# Nanobody mutants against a Brachyspira DUF3221 protein

The target is a DUF3221 domain-containing protein from Brachyspira.

Target sequence: MKKLIKPFLTIFILISLIACNNTLNKVKGKTYANEQSASIVAFKGKIAYLMMGGMEIGEVELAAKYKNKLVYVKENIDYYYVFILEGNTLYGRYMPLYQIGYIGGIKNIEIDDSFIPLKLVK

Starting nanobody, numbered sequentially rather than by an antibody scheme: QLQLVESGGGLVQAGGSLRLSCTASGSANYMGWFRQGPGKEREFVAYINLHNGRTYYADSVKGRFTISRDNAKNTLYLQMNSLKSEDTAVYYCAAERVVDEEIEMVWGKGTRVTVSS

In silico complex, binder last:
Amino acid sequence: MKKLIKPFLTIFILISLIACNNTLNKVKGKTYANEQSASIVAFKGKIAYLMMGGMEIGEVELAAKYKNKLVYVKENIDYYYVFILEGNTLYGRYMPLYQIGYIGGIKNIEIDDSFIPLKLVK
Amino acid sequence: QLQLVESGGGLVQAGGSLRLSCTASGSANYMGWFRQGPGKEREFVAYINLHNGRTYYADSVKGRFTISRDNAKNTLYLQMNSLKSEDTAVYYCAAERVVDEEIEMVWGKGTRVTVSS
């Protein structure tokens, strides 16, 4: 229900309220990276640290999930950050705010040329 | 469930102005306007992040349209100036909610704008 507006409190609460979801649990505690694109995502669960295209986004919060798909967001950044896990490869991209809702939700997101592959580092 | 009610559509001469309104029955993370002209696909017009007030516009309307909101009335506005015949469309209010790990978009029924030359 509540939109997360206090990151530190949110991190603590999310960790203590972990509802096991297969994909979220699979990535928890793992770091994925693509050196060529200077992109890194480090998952702590519902909170993750993100650098994309050499730009530090910082801590992002889980907004939605569906099967092998995770979507993170940050209040002051007007993009959804989308990750799709296939095997040991994490495919990532960002999408404009309205686009996920417009296509009918996260379940309709498909991997395509706009995604970059991120390899498990840790 | 979130409901959106648009109003303010009508017939207007080219070069004229019109203001659309959309009242929401609940909260959303983002709101905006889309439109569908005759024989065309629905297209993005303008969007506002309800948390930080940041706005976005399609190139075709930049400088002519202004999206805004009245928090007290939970109402979204689209001020349309310097209207052109290509602005003729049904205008849809849309609201995007991020709730319980889901992203959903809710649509209004639309309000028709006809720009006569």
């Amino acid at each position: 229900m509540k939109k997360l507006i206090k990151p530190f409190l949110t991190i603590f609460i999310l960790i203590s309220l972990i509802a096991c979801n297969n994909t979220l649990n699979k990535v928890k505690g793992k770091t994925y990276a693509n050196e060529q694109s200077a992109s890194i995502v480090a998952f702590k669960g519902k909170i993750a640290y993100l650098m994309m295209g050499g730009m530090e986004i910082g801590e992002v919060e889980l907004a939605a999930k569906y099967k092998n798909k995770l979507v993170y967001v940050k209040e002051n950044i007007d993009y959804y950050y989308v990750f799709i896990l296939e095997g040991n490869t994490l495919y990532g991209r960002y999408m404009p705010l309205y686009q996920i809702g417009y296509i009918g939700g996260i379940k309709n997101i498909e991997i395509d040329d706009s995604f970059i592959p991120l390899k498990l580092v840790k | 469930q979130l409901q959106l009610v648009e109003s303010g559509g009508g017939l207007v001469q080219a070069g004229g102005s019109l203001r659309l309104s959309c009242t929401a029955s609940g909260s959303a993370n983002y709101m905006g306007w889309f439109r569908q002209g005759p024989g065309k696909e629905r297209e993005f017009v303008a969007y506002i992040n309800l948390h930080n007030g940041r706005t976005y516009y399609a190139d075709s309307v930049k400088g002519r349209f202004t999206i805004s909101r009245d928090n007290a009335k939970n109402t979204l506005y689209l001020q349309m100036n310097s209207l052109k015949s290509e602005d003729t469309a049904v205008y849809y209010c849309a609201a995007e909610r991020v709730v319980d790990e889901e992203i959903e978009m809710v649509w209004g029924k639309g309000t028709r704008v006809t720009v006569s030359s």

All structures and binding outcomes here are predictions, with no affinity measurements behind them.

## Methionine 105 to glycine

What happens when the binder's methionine 105 is mutated to glycine?

Predicted binding is sharply reduced, and the starting design remains the running best. Met105 lies against the target's helical Gly101 and Tyr102, whereas the mutant has no reliable placement on the target. Removing the side chain probably leaves that surface uncovered and may loosen the binder's backbone.

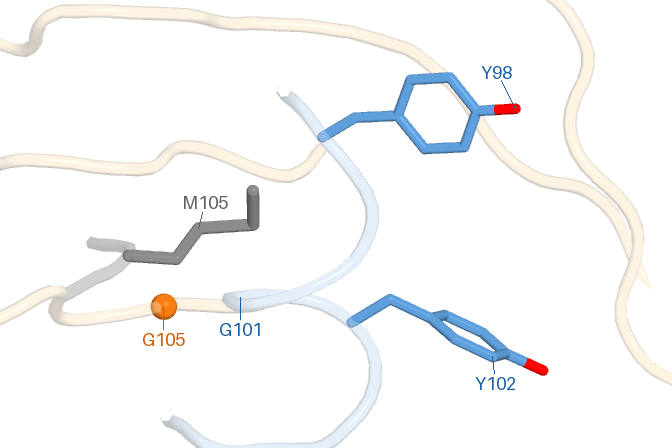
Methionine 105 to glycine, with the old side chain in gray, the new residue in orange and target Tyr98, Gly101 and Tyr102 in blue. Dashes in these pictures mark polar contacts in a single prediction; the text goes by what most predictions agree on, which may be fewer bonds.

## Tyrosine 30 to lysine

How does the binder respond to mutating tyrosine 30 to lysine?

The mutant scores far below the running best. Tyr30 rests on the target's Leu97, and with lysine the arrangement of the complex becomes uncertain. A flexible, charged side chain is plausibly a poor substitute for a broad ring beside leucine.

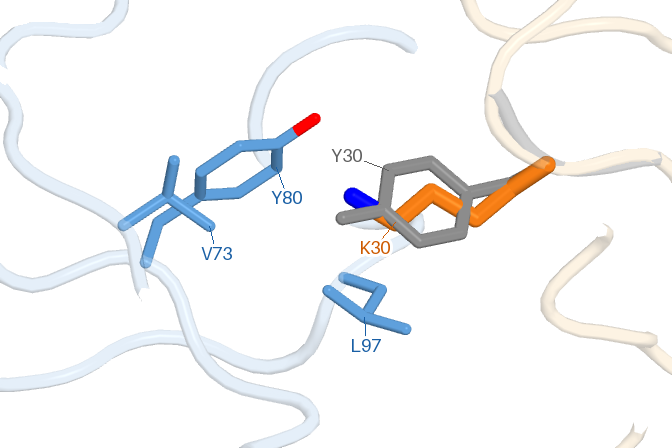
Tyrosine 30 to lysine, overlaid on the earlier design's pose, with target Val73, Tyr80 and Leu97.

## Glutamate 101 to tyrosine and glutamate 102 to tyrosine

What comes of mutating both glutamates, 101 and 102, to tyrosine?

Predicted binding is improved, making this the running best. The binder's Glu101 forms salt bridges with target Lys46 and Lys65. Tyr101 gives these up but keeps the backbone hydrogen bond to Lys65, hydrogen-bonds to Lys46, and spreads across target Lys46, Leu62, Ala64 and Lys65.

Binder residue 102 only grazes the target in either form, while binder Asn52 gains a hydrogen bond to target Asn76. Wider coverage of the target's strand by Tyr101 is the likely benefit, though this pair alone cannot establish that.

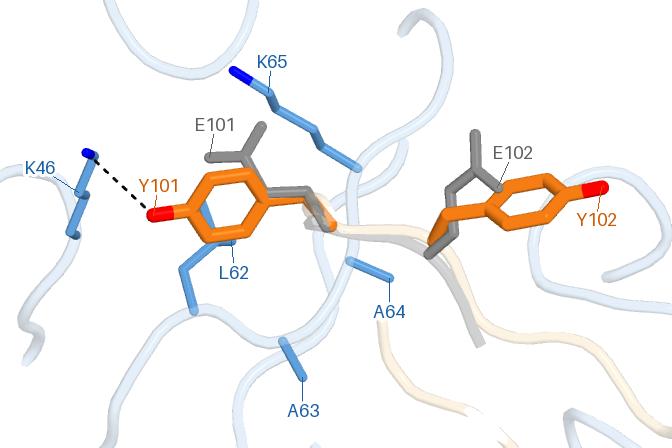
Glutamates 101 and 102 to tyrosine, with target Lys46, Leu62, Ala63, Ala64 and Lys65.

## Isoleucine 103 to tryptophan

How does mutating isoleucine 103 to tryptophan affect the design?

Computed binding goes down steeply, so isoleucine stays. Ile103 nestles among the target's Ala64, Tyr80 and Ile100, but no dependable complex emerges with tryptophan. Both residues are hydrophobic, which suggests that the double ring is too bulky for this space.

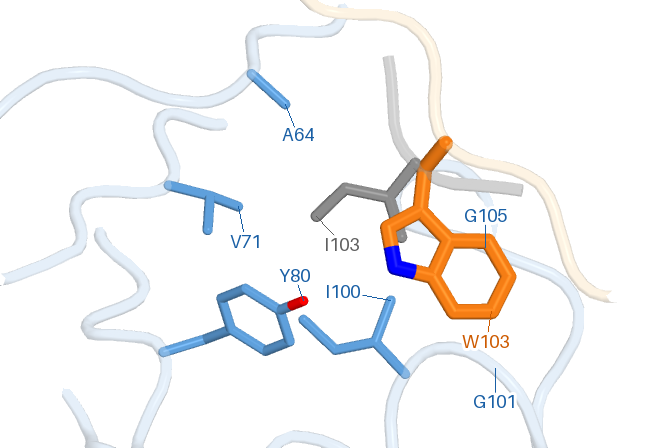
Isoleucine 103 to tryptophan, with target Ala64, Val71, Tyr80, Ile100, Gly101 and Gly105.

## Tyrosine 47 to histidine

What follows from mutating tyrosine 47 to histidine?

Predicted binding is greatly reduced, and the mutation is dropped. In the running best, Tyr47 presses against the target's helical Tyr98, while the mutant cannot be placed with confidence. Histidine's smaller, more polar ring may cover that aromatic surface poorly.

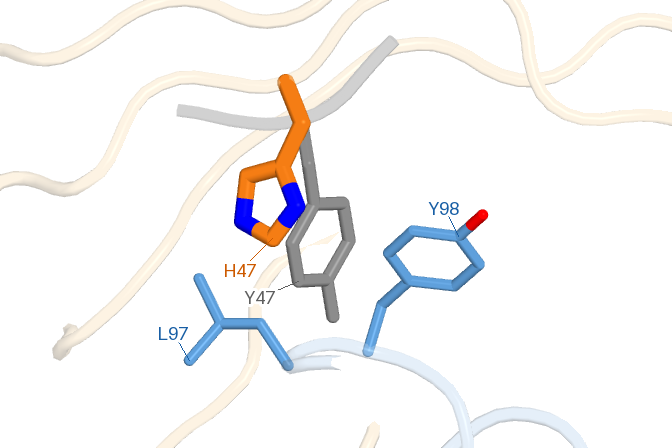
Tyrosine 47 to histidine, with target Leu97 and Tyr98.

## Valine 98 to isoleucine

Where does mutating valine 98 to isoleucine leave the binder?

Predicted binding is essentially unchanged, and the running best keeps valine. Either side chain sits against target Ala63, so the extra carbon seems tolerated. The binder's Glu96 gains contact with target Tyr80 and a hydrogen bond to the backbone of target Gly101, without evident benefit.

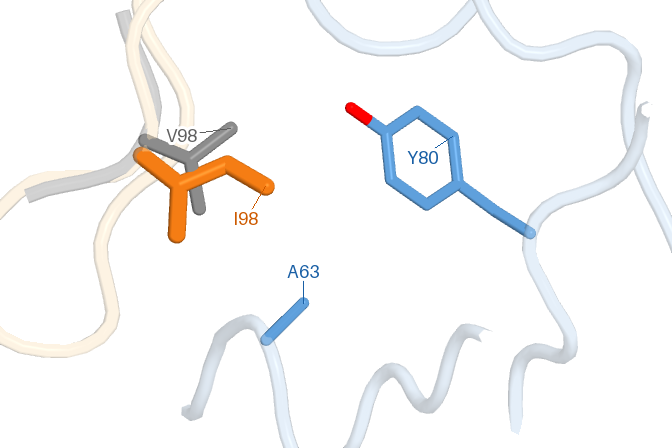
Valine 98 to isoleucine, with target Ala63 and Tyr80.

## Tyrosine 101 to glutamate and methionine 105 to threonine

What if tyrosine 101 returns to glutamate while methionine 105 changes to threonine?

This mutant scores far below the running best and is set aside. It alters the binder's Tyr101, which covers target Lys46 and the nearby strand, and Met105, which meets target Gly101 and Tyr102. No trustworthy structure results, and the pair does not show how much each mutation costs.

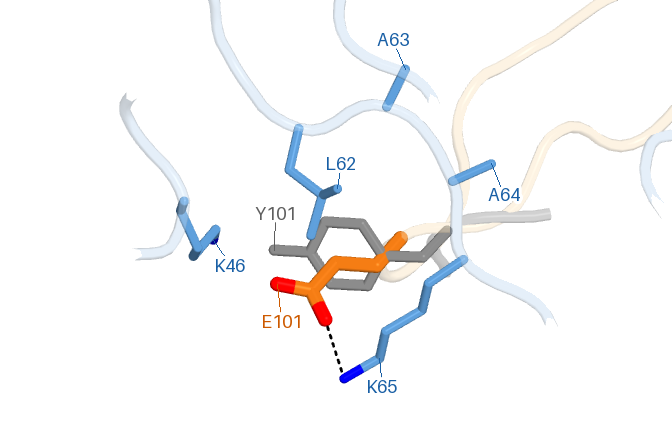
Tyrosine 101 to glutamate, with target Lys46, Leu62, Ala63, Ala64 and Lys65.

## Tyrosine 56 to isoleucine

What is the effect of mutating tyrosine 56 to isoleucine?

Computed binding goes up, and Ile56 joins the running best. Tyr56 hydrogen-bonds to the target's Asp78 and lies against both it and Leu97. Isoleucine loses the bond but still touches both loop residues. A compact hydrophobic side chain may fit more comfortably, although the contacts do not explain the gain.

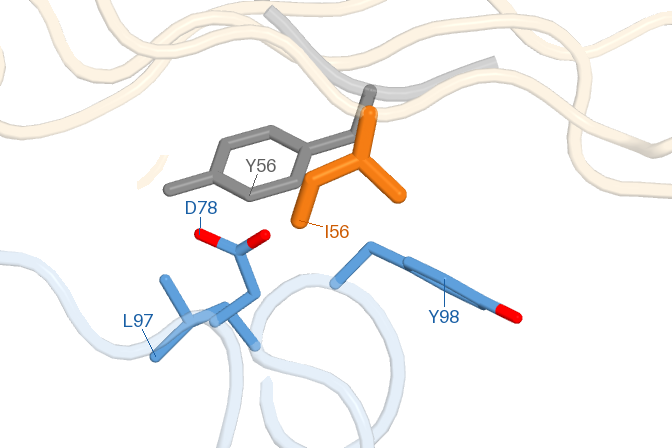
Tyrosine 56 to isoleucine, with target Asp78, Leu97 and Tyr98.

## Tyrosine 30 to arginine and tyrosine 102 to phenylalanine

How does the binder fare with its tyrosine 30 mutated to arginine and tyrosine 102 to phenylalanine?

Predicted binding is strongly reduced, and neither mutation is kept. The binder's Tyr30 leans on target Leu97, whereas its Tyr102 only brushes target Ala63 and Ala64. The mutant's position on the target is unresolved. The earlier lysine result casts suspicion on Arg30, but the two effects are not separated.

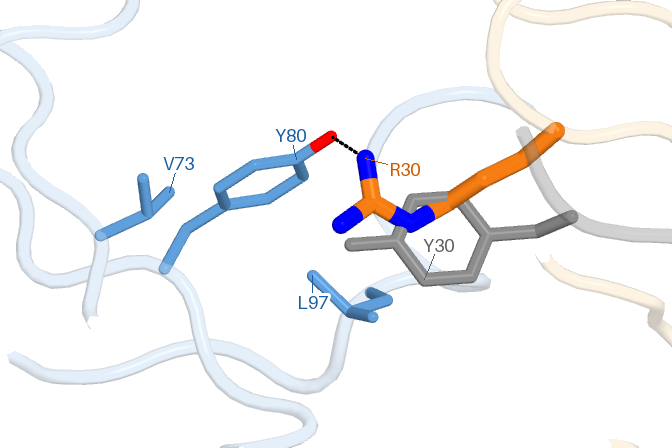
Tyrosine 30 to arginine, with target Val73, Tyr80 and Leu97.

## Methionine 105 to threonine

What does mutating methionine 105 to threonine do by itself?

Computed binding goes down a long way, so methionine stays. As with glycine, no convincing complex is predicted. Short, branched threonine probably cannot match methionine's reach toward target Gly101 and Tyr102. This mutation could therefore account for the earlier loss when it is paired with Glu101.

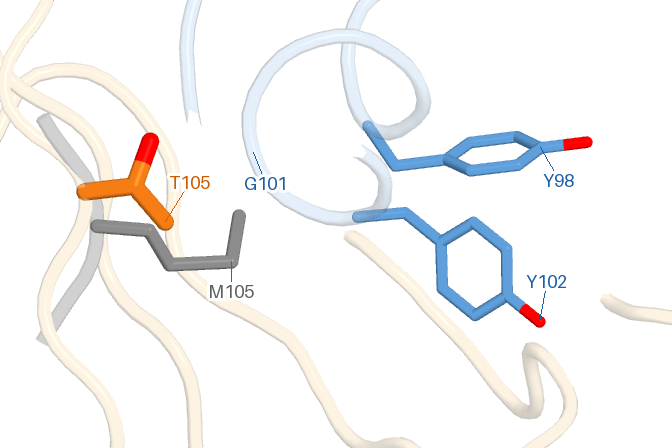
Methionine 105 to threonine, with target Tyr98, Gly101 and Tyr102.

## Tyrosine 101 to isoleucine

How does a tyrosine 101 to isoleucine mutant compare?

It scores below the running best, which keeps tyrosine. Ile101 preserves the backbone hydrogen bond and packing with target Lys65 but loses tyrosine's contacts with Lys46, Leu62 and Ala64. A hydrogen bond from binder Asn52 to target Glu75 also disappears. Hydrophobicity alone seems insufficient without tyrosine's reach.

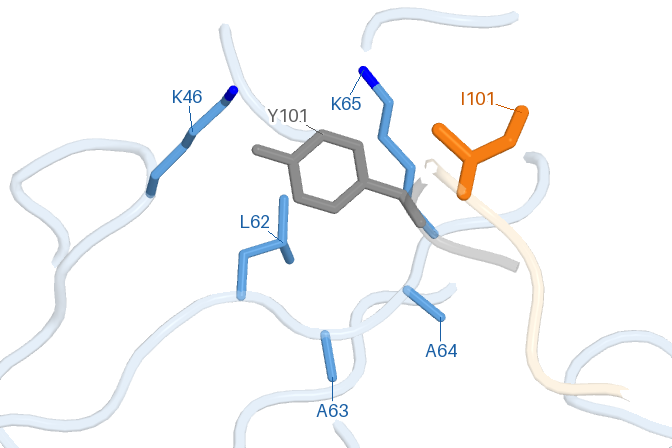
Tyrosine 101 to isoleucine, with target Lys46, Leu62, Ala63, Ala64 and Lys65.

## Tyrosine 101 to arginine

And what of mutating tyrosine 101 to arginine?

Predicted binding is heavily reduced, and tyrosine again stays. Arg101 merely skims target Ala64 and Lys65, possibly because Lys46 and Lys65 repel its positive charge. The backbone bond to Lys65 passes to binder Asp100, and binder Ile103 picks up target Val71 and Ile106, suggesting a shifted loop. Binder Asn52 also loses its bond to target Asn76.

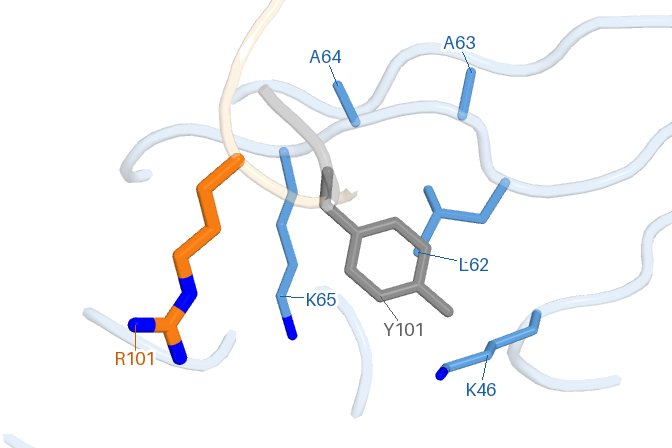
Tyrosine 101 to arginine, with target Lys46, Leu62, Ala63, Ala64 and Lys65.

## Tyrosine 47 to methionine and tyrosine 101 to phenylalanine

What results from mutating tyrosine 47 to methionine along with tyrosine 101 to phenylalanine?

The pair scores far below the running best and is not carried forward. Binder Tyr47 covers target Leu97 and Tyr98, and binder Tyr101 hydrogen-bonds to target Lys46. The mutant lacks the first residue's ring and the second's hydroxyl, and has no clear bound arrangement. Either loss could matter.

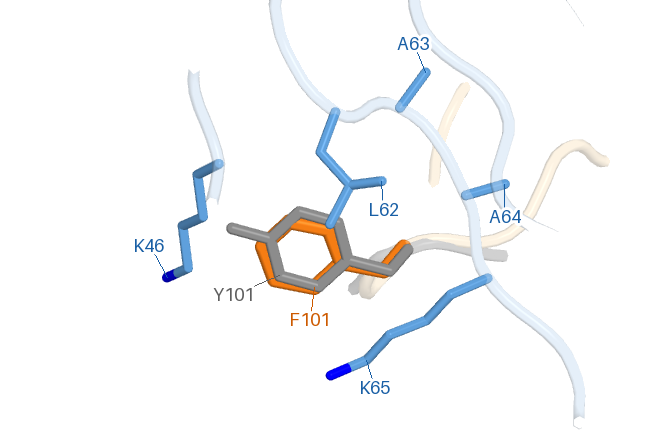
Tyrosine 101 to phenylalanine, with target Lys46, Leu62, Ala63, Ala64 and Lys65.

## Tyrosine 47 to methionine

What happens when tyrosine 47 to methionine is the only mutation?

Computed binding again goes down sharply, and the running best stands. The complex is too uncertain to assign new contacts. Since histidine also fares badly, target Leu97 and Tyr98 appear to favor tyrosine's large, flat side chain. Met47 is enough to explain the preceding loss, leaving the effect of Phe101 unknown.

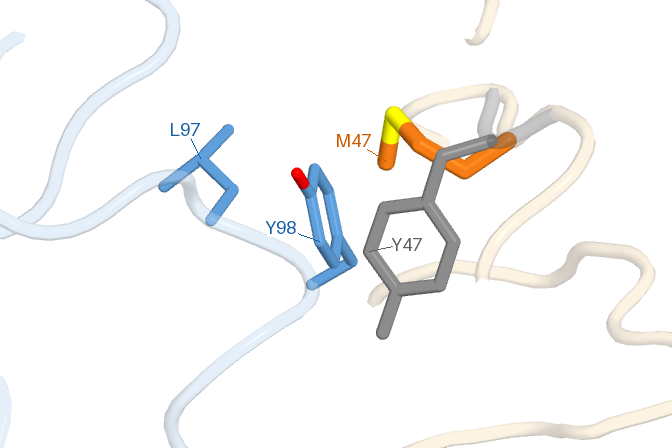
Tyrosine 47 to methionine, overlaid on the earlier design's pose, with target Leu97 and Tyr98.

## Tyrosine 102 to glutamate

How does returning the binder's tyrosine 102 to glutamate play out?

Predicted binding is improved, and the mutant becomes the running best. Both residues make only glancing contact with target Ala63 and Ala64, and binder Met105 loses its contact with the target's Tyr102, so the contacts offer no explanation. Glutamate may simply suit a position that is likely exposed to water. The result points to binder Tyr101 as the useful half of the earlier double tyrosine mutation.

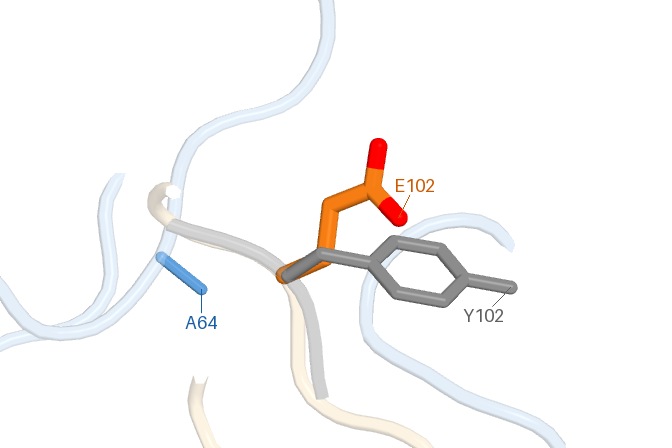
Binder tyrosine 102 to glutamate, with target Ala64.

## Tyrosine 30 to isoleucine

What does mutating tyrosine 30 to isoleucine bring?

The mutant scores far below the running best, so tyrosine stays. Ile30 still meets target Leu97. Binder Tyr101 loses touch with target Ala63, while binder Glu96 and Met105 gain contacts with target Gly101 and Tyr102, respectively. These shifts do not explain so large a drop, but the lysine and isoleucine results together suggest that tyrosine's shape matters here.

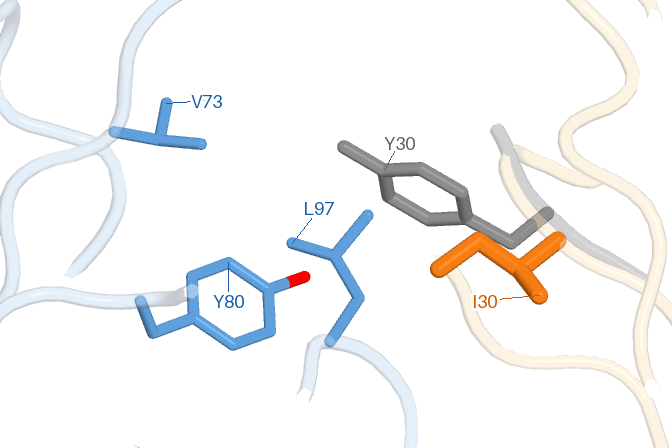
Tyrosine 30 to isoleucine, with target Val73, Tyr80 and Leu97.

## The overall best design and what the target favors

The best design carries tyrosine 56 to isoleucine and glutamate 101 to tyrosine. It scores far above the start in predicted binding, and its interface is modelled with confidence.

Final sequence: QLQLVESGGGLVQAGGSLRLSCTASGSANYMGWFRQGPGKEREFVAYINLHNGRTIYADSVKGRFTISRDNAKNTLYLQMNSLKSEDTAVYYCAAERVVDYEIEMVWGKGTRVTVSS

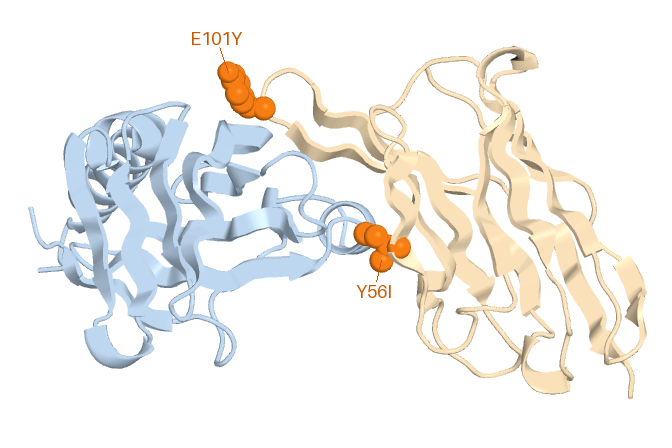
The final complex, with the target in pale blue, the binder in pale orange and the changed side chains, Ile56 and Tyr101, as orange spheres.

The predictions favor an aromatic, hydrophobic face over the target's Leu97, Tyr98 and Tyr102. Binder positions 30 and 47 do best as tyrosine, supported by Phe34, Phe44 and Trp107, which are not varied here. They also favor the binder's long Met105 against target Gly101, and its compact Ile103 among target Ala64, Tyr80 and Ile100.

At binder position 101, tyrosine is preferred, apparently because it both covers the target's strand and hydrogen-bonds to Lys46. Isoleucine is preferred to tyrosine at 56, glutamate to tyrosine at 102, and position 98 accepts valine or isoleucine. Untested polar links complete the modelled interface, including binder Asn52 to target Glu75 and Asn76, binder Arg54 to target Asp78, and binder Glu96 to target Tyr80.

The predictions argue against lysine or isoleucine at binder position 30, histidine or methionine at 47, isoleucine and especially arginine at 101, bulky tryptophan at 103, and short residues at 105.